# Editing an antibody Fv against SdhE

The target is the FAD assembly factor SdhE from Gammaproteobacteria: MDSIKRARLGWRCRRGMRELDVLLMRYMDRDYERADAAEQAAFETLLDFQDPEILDLLTGRLTAQDVRLQDVVERLLSND

The starting Fv, with heavy (HC) and light (LC) chains each numbered sequentially: VH: QVQLVQSGAEVKKPGASVKVSCKASGYDFDDLIIHWVRQAPGQGLEYMGWILLMLDRSNYAQKFQGRVTMTRDTSISTVYMEVRRLRSDDTAVYYCATKQNGYDVWGQGTLVTVSS VL: DIVMTQSPSSLSASVGDRVTITCRASQNINSYLHWYQHEPGKAPKLLIYAASNLQGGVTSRFSGSGSGTDFTLTISTLQPEDFATYYCLQYRSLLRTFGGGTKVDIK

In silico complex, binder last:
């Protein structure tokens, strides 16, 4: 992966909220490069959401209708 | 390195409840997700659910919905798993587990025996 | 729930044998599958993560393959310490599920 793209994604993961920062950065560190292109695109889409929307997805108050986005949410919660 | 230490064996009667503790030491407690797995005598491994400590979010396998509760006490770095309305087929060894730096960390297991 | 059908449920084998164990998922789980070894009285041991990756500290006699719905664990040359029960675990969904297990007994 392009080092500039990785750095840019890393910056987008740092939201200033510990819960989001930990989960999003963990995905970047462990999962992003191993994911297929569709999942990578879904993760980048997730980063365009507002923090309250991301938190609603992670807490289960909101369920993603897009299967690819739902896959990303489930990876964020799997710790694998 | 994270270690998980579980409470000791318990003997319970049908209809009672049991609460198994899982104390985490080492890394930041709030960053963990704790999984619970059990194995009844002569049976395979059965996944029960997980608790994500940072968000205090739990998710339970459908078989356990309504009977199992997972909770946390951050002041003593401990997760609890409670099974209510115990039946004889809840007799099992119960494990807590987490993952640290790509490696599984498992508790030692807690035998819960449910008998009249 | 995603159902994991593991086969065979048991087998007898001799030291030196090549052993093959399969898991089939009821729906596509990509490569989100782990293989575990379990001995009674001990915690399960992770062997293979993400379908095909050998866990650190695990002997290279173990290998995993497959993606989608069909997965295989192979023990190339069975050793005495390999007589145990083996489980697949899918983790694509939040509700993880184990396969039924494969007990490997000495012949």
């Amino acid at each position: 992966m392009d080092s500039i793209k990785r750095a840019r994604l890393g910056w987008r993961c740092r939201r200033g909220m510990r819960e989001l920062d930990v989960l999003l950065m963990r995905y970047m560190d462990r999962d992003y490069e191993r994911a297929d292109a569709a999942e990578q695109a879904a993760f980048e889409t997730l980063l365009d959401f507002q923090d309250p929307e991301i938190l609603d997805l992670l807490t289960g108050r909101l369920t993603a209708q897009d299967v690819r986005l739902q896959d990303v949410v489930e990876r964020l919660l799997s710790n694998d | 390195q994270v270690q998980l230490v579980q409470s000791g064996a318990e003997v319970k009667k049908p209809g009672a409840s049991v609460k198994v503790s899982c104390k985490a030491s080492g890394y930041d407690f709030d960053d963990l997700i704790i999984h619970w797995v059990r194995q009844a005598p002569g049976q395979g491994l059965e996944y029960m659910g997980w608790i994500l400590l940072m968000l205090d979010r739990s998710n339970y396998a459908q078989k356990f919905q309504g009977r199992v509760t997972m909770t946390r006490d951050t002041s003593i770095s401990t997760v609890y798993m409670e099974v209510r309305r115990l039946r004889s087929d809840d007799t099992a060894v119960y494990y807590c587990a987490t993952k640290q730096n790509g490696y599984d960390v498992w508790g030692q297991g807690t035998l819960v025996t449910v008998s009249s | 729930d995603i159902v994991m059908t593991q086969s065979p449920s048991s087998l007898s084998a001799s030291v030196g044998d090549r052993v093959t164990i399969t898991c089939r998922a009821s729906q596509n789980i990509n490569s989100y599958l782990h293989w575990y070894q379990h001995e009674p009285g001990k915690a399960p041991k992770l062997l293979i993560y993400a379908a095909s990756n050998l866990q650190g500290g695990v002997t290279s006699r173990f290998s995993g393959s497959g993606s989608g719905t069909d997965f295989t664990l192979t023990i190339s040359t069975l050793q005495p310490e390999d007589f145990a029960t083996y489980y697949c675990l899918q983790y694509r969904s939040l509700l993880r599920t184990f396969g039924g297990g494969t007990k490997v007994d000495i012949k």

Every structure and outcome here is predicted; nothing was measured.

## The HC 50s loop and the LC contacts

Trial 1. True or false: the HC L52V, L55N and R57L variant would outperform the starting design, our first reference. HC Leu52 touches target Leu23, and HC Leu55 touches target Glu19 and Leu58. HC Arg57 hydrogen-bonds to target Leu58's backbone and lies against target Leu58, Thr59 and Leu77.

Result: False, it is predicted to underperform badly, with no reliable pose. Shorter side chains may leave this largely hydrophobic patch uncovered.

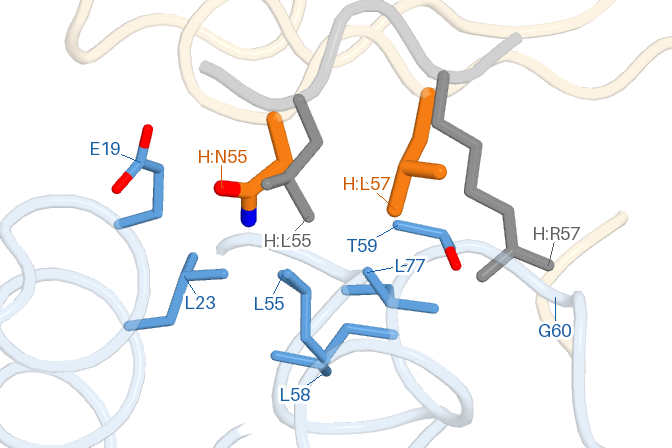
HC R57L and L55N overlaid on the reference pose near target Glu19 and Leu58, with old side chains gray, new ones orange and target residues blue. Each close-up shows one of several predicted models, with close polar atoms joined by dashes; the text goes by what most predictions agree on, which may be fewer bonds.

Trial 2. Imagine a version differing only by HC I33L and R57K with LC R92E and L94A. How would its affinity compare? Besides HC Arg57's contacts, HC Ile33 touches target Asn79, LC Arg92 pairs with target Asp71, and LC Leu94 meets target Glu74 and Leu77.

Result: Much lower predicted affinity, and no dependable pose. Glutamate beside target Asp71 could be repelled, but no edit is isolated.

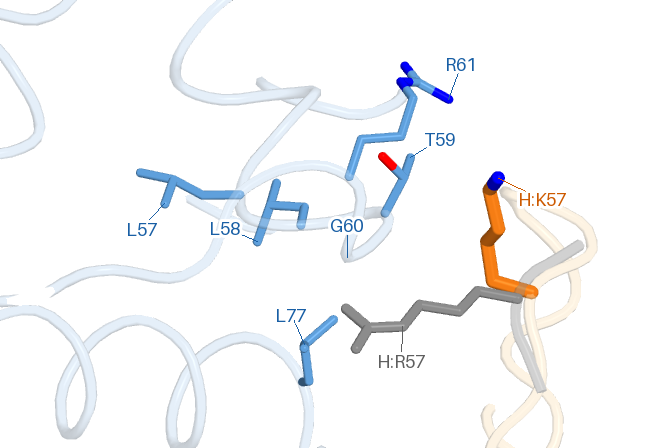
HC R57K overlaid on the reference pose near target Leu58 and Thr59.

Trial 3. How does binding shift, if at all, with LC N30R? The asparagine has no steady target contact.

Result: Predicted binding hardly shifts, so the reference stays. The arginine forms salt bridges with target Asp36 and Glu39, perhaps offset by repulsion from target Arg68.

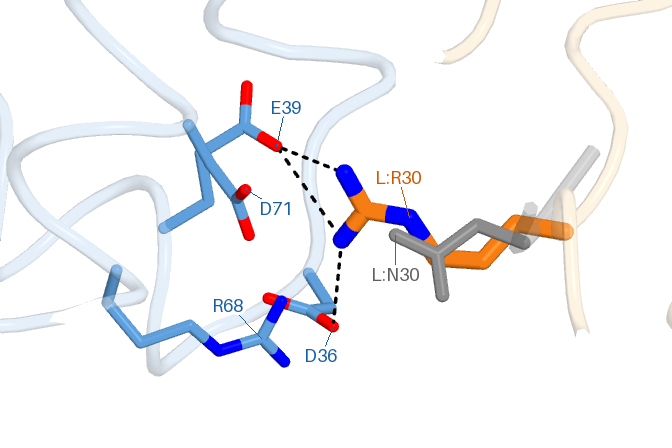
LC N30R with target Asp36, Glu39 and Arg68.

Trial 4. Does HC N101D with LC Y32Q and R96Y improve or worsen binding? HC Asn101 grazes target Arg30, and LC Tyr32 contacts target Glu39 and Arg75. LC Arg96 pairs with target Asp80 and hydrogen-bonds to target Ser78's backbone.

Result: It greatly worsens predicted binding, leaving the pose uncertain. Removing target Asp80's charge partner plausibly contributes.

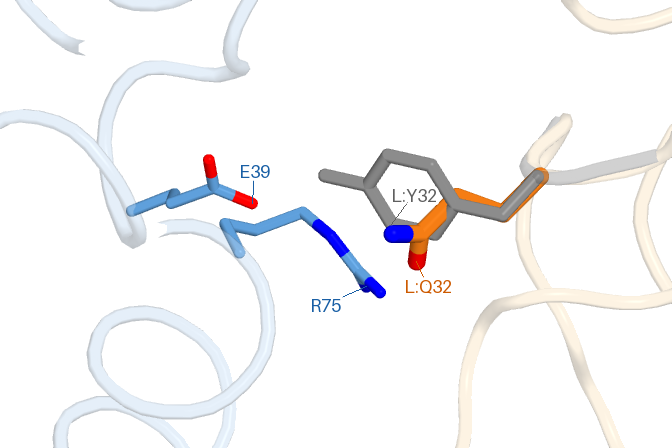
LC Y32Q overlaid on the reference pose near target Glu39 and Arg75.

Trial 5. True or false: HC I33S, L55S and R57N with LC Y91N strengthens binding. The HC residues cover target Asn79 and the patch around target Leu58. LC Tyr91 rests on target Asp80, its backbone hydrogen-bonding to target Arg75.

Result: False; modelled binding gets much weaker, and no convincing pose emerges. Four small polar replacements probably sacrifice too much packing.

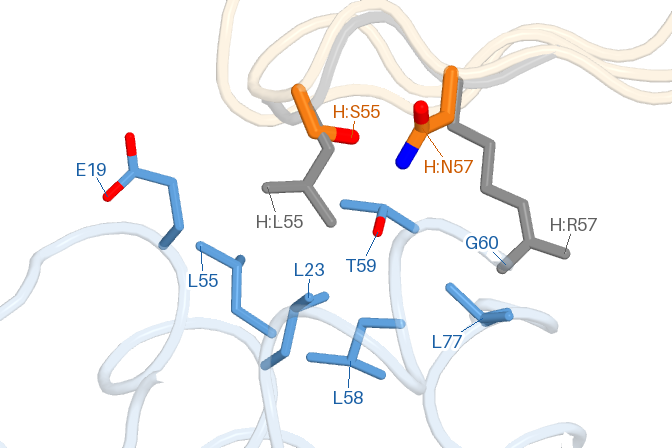
HC L55S and R57N overlaid on the reference pose near target Glu19 and Leu58.

Trial 6. True or false: LC R92I would outperform the reference. The arginine forms a salt bridge with target Asp71, and its backbone hydrogen-bonds to target Arg75.

Result: False, it is expected to fall far short. This edit alone leaves no reliable pose, suggesting that the charge pair is an anchor and that branched, nonpolar isoleucine fits poorly.

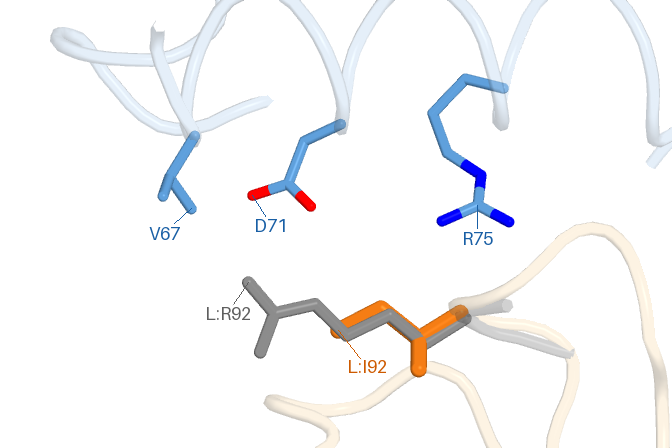
LC R92I overlaid on the reference pose near target Asp71 and Arg75.

## Charged patches and the target's tail

Trial 7. Imagine changing only HC D31E with LC N30R and S93R. How would affinity compare? HC Asp31 pairs with target Arg18, LC Asn30 has no steady partner, and LC Ser93 brushes target Glu74 and Arg75.

Result: Higher predicted affinity; this becomes the reference. LC Arg93 bridges target Asp71 and Glu74. LC Arg30 pairs with target Glu39, which loses its hydrogen bond to LC Tyr32. HC Glu31 reaches target Val22 and Arg26 and still pairs with target Arg18, now joined by HC Asp30. Better charge matching is the likely reason, though LC N30R alone was neutral.

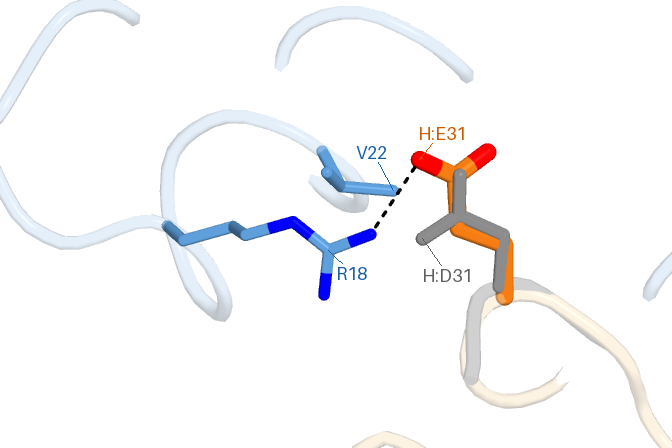
HC D31E with target Arg18 and Val22.

Trial 8. How does binding shift with HC L55I and K99T plus LC Y32A and R96N? HC Leu55 touches target Glu19 and Leu58, and HC Lys99 grazes target Asn79 and Asp80. LC Tyr32 leans on target Arg75, and LC Arg96 pairs with target Asp80.

Result: Predicted binding shifts sharply downward, without a trustworthy pose. Removing two positive charges near target Asp80 may contribute.

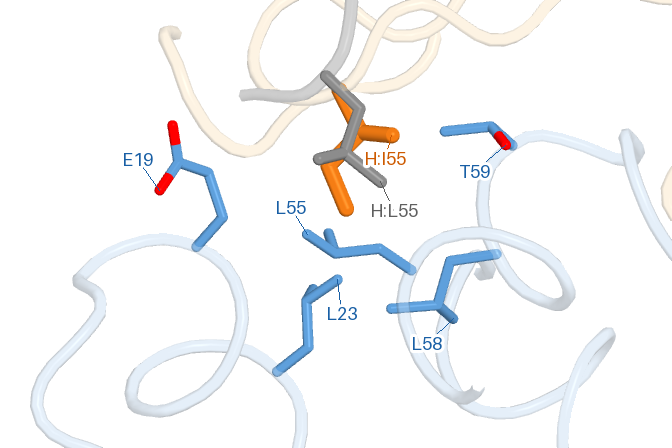
HC L55I with target Glu19, Leu23 and Leu58.

Trial 9. Does LC R96T improve or worsen binding? The arginine forms a salt bridge with target Asp80.

Result: It worsens predicted binding. Threonine makes no steady contact and seems too short and uncharged to substitute. Elsewhere, LC Arg30 gains a salt bridge to target Asp71 but approaches target Arg68.

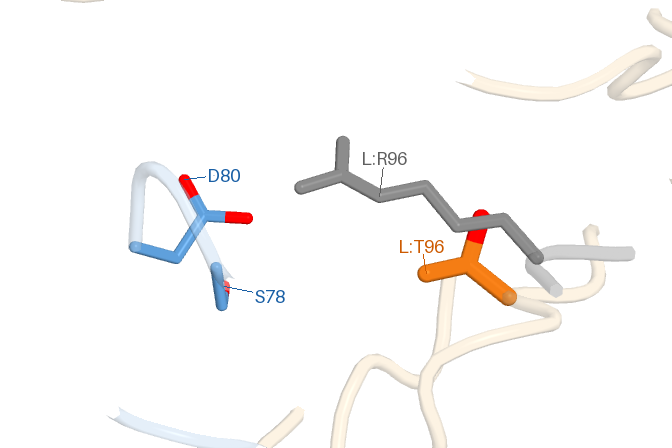
LC R96T with target Ser78 and Asp80.

Trial 10. True or false: HC S58T, K99R and G102D with LC R96K strengthens binding. HC Ser58 and Gly102 lack steady contacts, HC Lys99 grazes target Asn79 and Asp80, and LC Arg96 pairs with that aspartate.

Result: True, predicted binding improves, and all four edits carry forward. LC Lys96 keeps the salt bridge. HC Arg99, though near target Arg30, gains packing and a backbone hydrogen bond with target Asp80, which loses its bond to LC His34. A closer fit around the tail may explain the gain, although HC Thr58 and Asp102, still without steady contacts, could act indirectly.

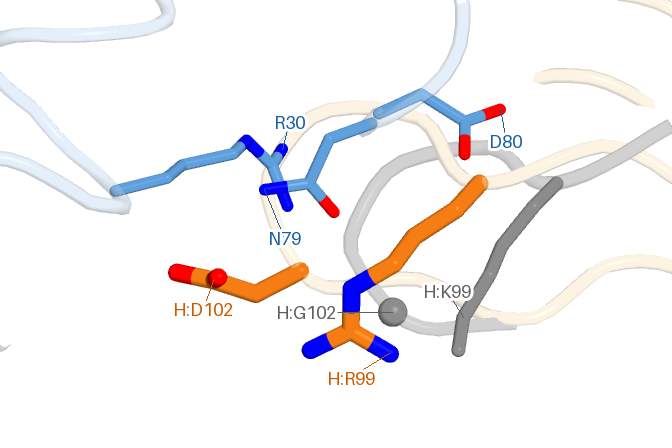
HC K99R and G102D with target Arg30, Asn79 and Asp80.

Trial 11. True or false: HC D102G with LC R92H and R93D would outperform the reference. HC Asp102 has no steady partner. Both LC arginines pair with target Asp71, and LC Arg93 also with target Glu74.

Result: False, it is predicted to underperform. LC His92 retains the backbone hydrogen bond to target Arg75, but the salt bridges vanish and LC Asp93 sits near target Glu74. Charge mismatch is the probable cost.

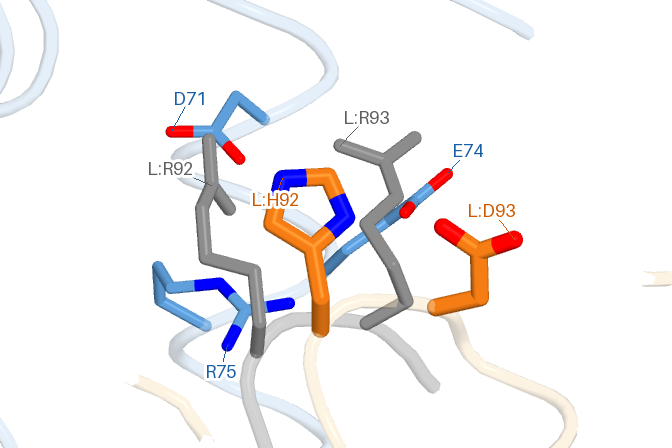
LC R93D and R92H with target Asp71, Glu74 and Arg75.

Trial 12. Imagine a version differing only by HC Q100V, where glutamine just brushes target Arg30. How would its affinity compare?

Result: Comparable predicted affinity, so the reference stays. Valine makes no steady contact, suggesting the glancing one contributes little.

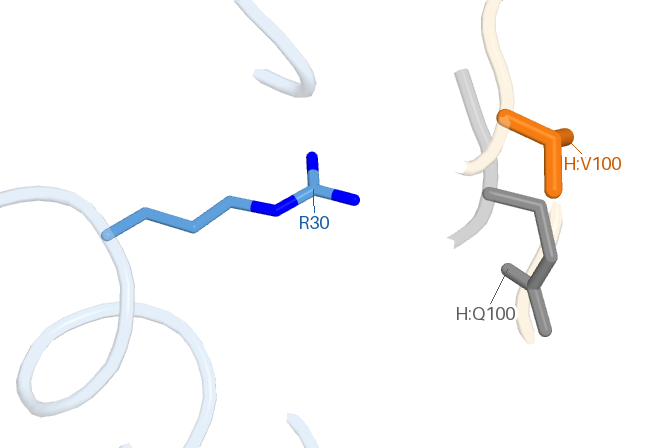
HC Q100V with target Arg30.

## The HC loops and the LC charge pairs

Trial 13. How does binding shift with HC D30E and R57Y plus LC Y32N and L94F? HC Asp30 pairs with target Arg18, and HC Arg57 bonds to target Leu58's backbone. LC Tyr32 contacts target Glu39 and Arg75, and LC Leu94 touches target Glu74 and Leu77.

Result: Computed binding shifts far downward, and the pose is unresolved. The new aromatic rings might fit poorly around target Leu77.

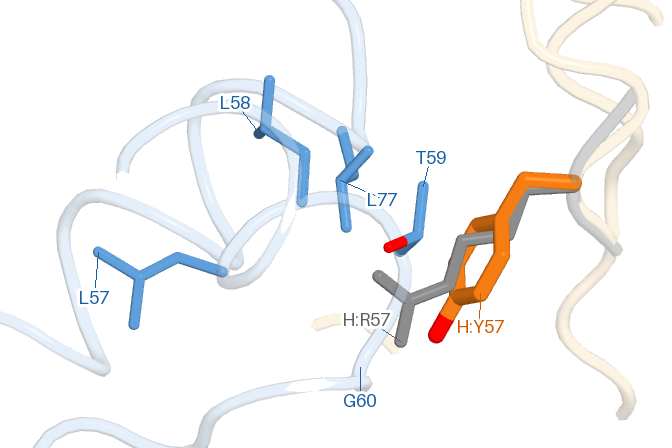
HC R57Y with target Leu58, Thr59 and Leu77.

Trial 14. Does HC L53P improve or worsen binding? The leucine has no steady target contact.

Result: It improves predicted binding and joins the reference. Proline makes no steady contact either, but packing shifts nearby. HC Met54 trades target Arg18 for Leu23, HC Leu55 gains target Thr59, and HC Ile33 replaces HC Arg57 against target Leu77. Proline restricts the backbone and may favor a better-fitting loop shape.

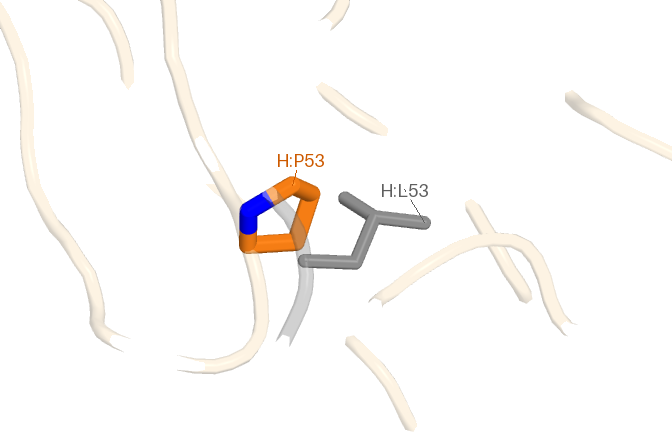
HC L53P, with no target residue close enough to draw.

Trial 15. True or false: HC I33V and R99K with LC L95I and K96R strengthens binding. HC Ile33 contacts target Leu77 and Asn79, and HC Arg99 contacts target Asn79 and Asp80. LC Leu95 has no steady partner, while LC Lys96 pairs with target Asp80.

Result: False; predicted binding is essentially unchanged, and the reference stays. HC Val33 touches target Asn79, and both basic replacements preserve their contacts, which probably explains the tolerance.

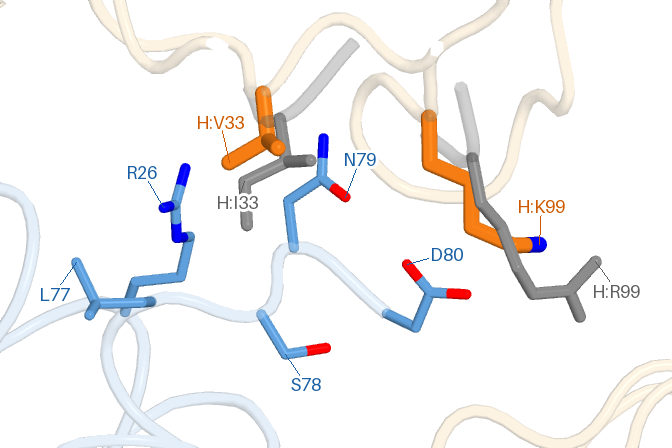
HC I33V and R99K with target Leu77, Asn79 and Asp80.

Trial 16. True or false: HC E31D and R57L with LC R30H would outperform the reference. HC Glu31 contacts target Arg18, Val22 and Arg26, HC Arg57 holds target Leu58 and Thr59, and LC Arg30 pairs with target Glu39.

Result: False, it is predicted to do far worse. HC Asp31 keeps all three partners, so the other edits look more responsible. HC Leu57 still packs but cannot hydrogen-bond to target Leu58, HC Leu55 loses target Leu58 and Thr59, and LC His30 forms no salt bridge.

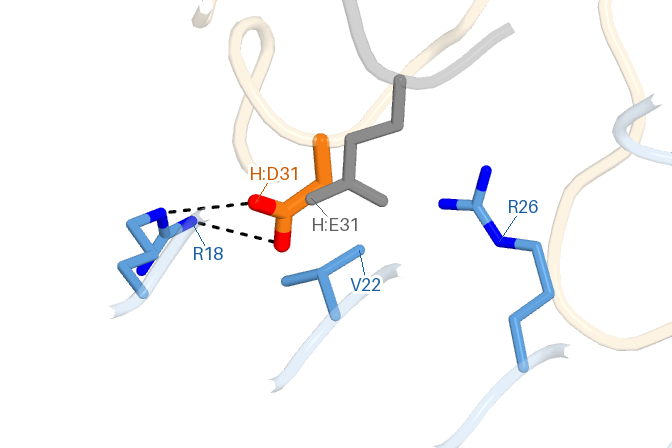
HC E31D with target Arg18, Val22 and Arg26.

Trial 17. Imagine changing only HC I33K and R57E with LC R93F. How would affinity compare? HC Ile33 contacts target Leu77 and Asn79, HC Arg57 holds target Leu58 and Thr59, and LC Arg93 bridges target Asp71 and Glu74.

Result: Much lower predicted affinity. HC Lys33 preserves its contacts, but HC Glu57 and Leu55 both lose target Leu58, and LC Phe93 merely skims the surface. Weakening two patches together probably explains the drop.

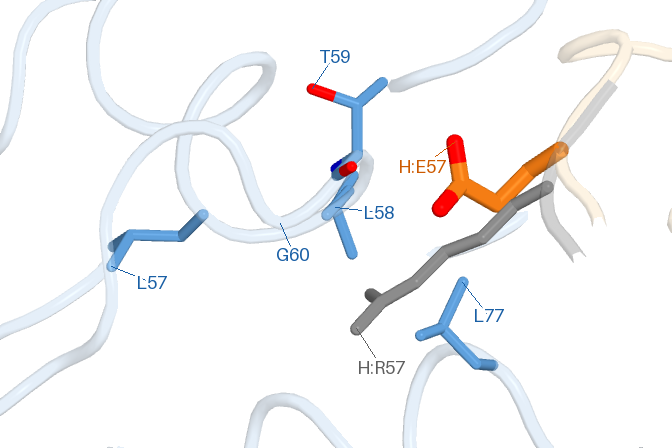
HC R57E with target Leu58 and Thr59.

Trial 18. How does binding shift with HC L32P and R57T plus LC R93P? HC Leu32 rests on target Asn79, HC Arg57 holds target Leu58 and Thr59, and LC Arg93 pairs with target Asp71 and Glu74.

Result: Predicted binding shifts steeply downward. HC Thr57 keeps only target Thr59, both prolines make glancing contact, and HC Glu31 loses its salt bridge and hydrogen bond. Distorted loops may compound the loss of both arginines.

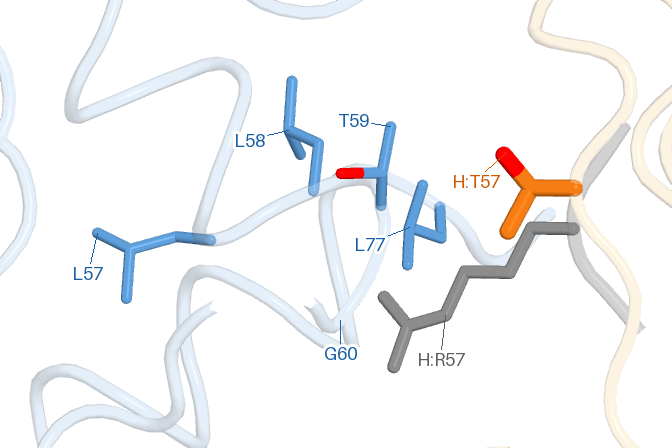
HC R57T with target Leu58 and Thr59.

## The whole interface

The best design comes from trial 14 and is predicted to bind far better than the start, with a confidently modelled interface. It carries HC D31E, L53P, S58T, K99R and G102D with LC N30R, S93R and R96K.

Its sequence: VH: QVQLVQSGAEVKKPGASVKVSCKASGYDFDELIIHWVRQAPGQGLEYMGWILPMLDRTNYAQKFQGRVTMTRDTSISTVYMEVRRLRSDDTAVYYCATRQNDYDVWGQGTLVTVSS VL: DIVMTQSPSSLSASVGDRVTITCRASQNIRSYLHWYQHEPGKAPKLLIYAASNLQGGVTSRFSGSGSGTDFTLTISTLQPEDFATYYCLQYRRLLKTFGGGTKVDIK

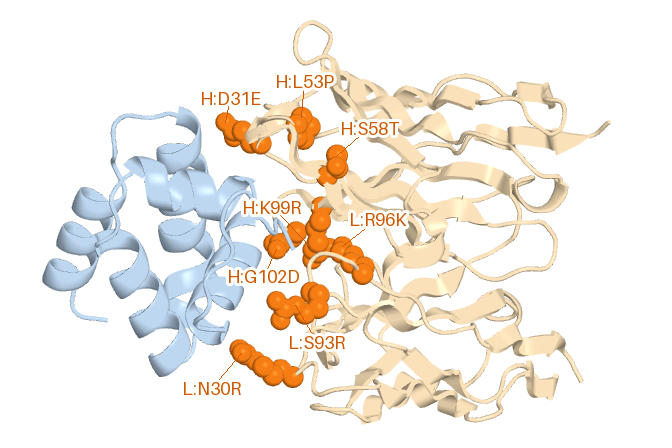
The final complex, with the target pale blue, the binder pale orange and side chains that differ from the start as orange spheres.

The predictions favor positive side chains facing the target's acids: LC Arg92 and Arg93 at target Asp71 and Glu74, and lysine or arginine at LC 96 and HC 99 near target Asp80. Single edits support LC 92 and 96 most directly. Target Arg18 is matched by acids at HC 30 and 31.

They also favor hydrophobic packing from HC Ile33, Met54 and Leu55 and LC Leu94, with proline at HC 53, and arginine at HC 57 to reach target Leu58's backbone. Every variant replacing that arginine, even with lysine, fares far worse, though always alongside other edits. Avoid replacing it, removing the charge at LC 92, 93 or 96, or placing acids opposite target Asp71 and Glu74.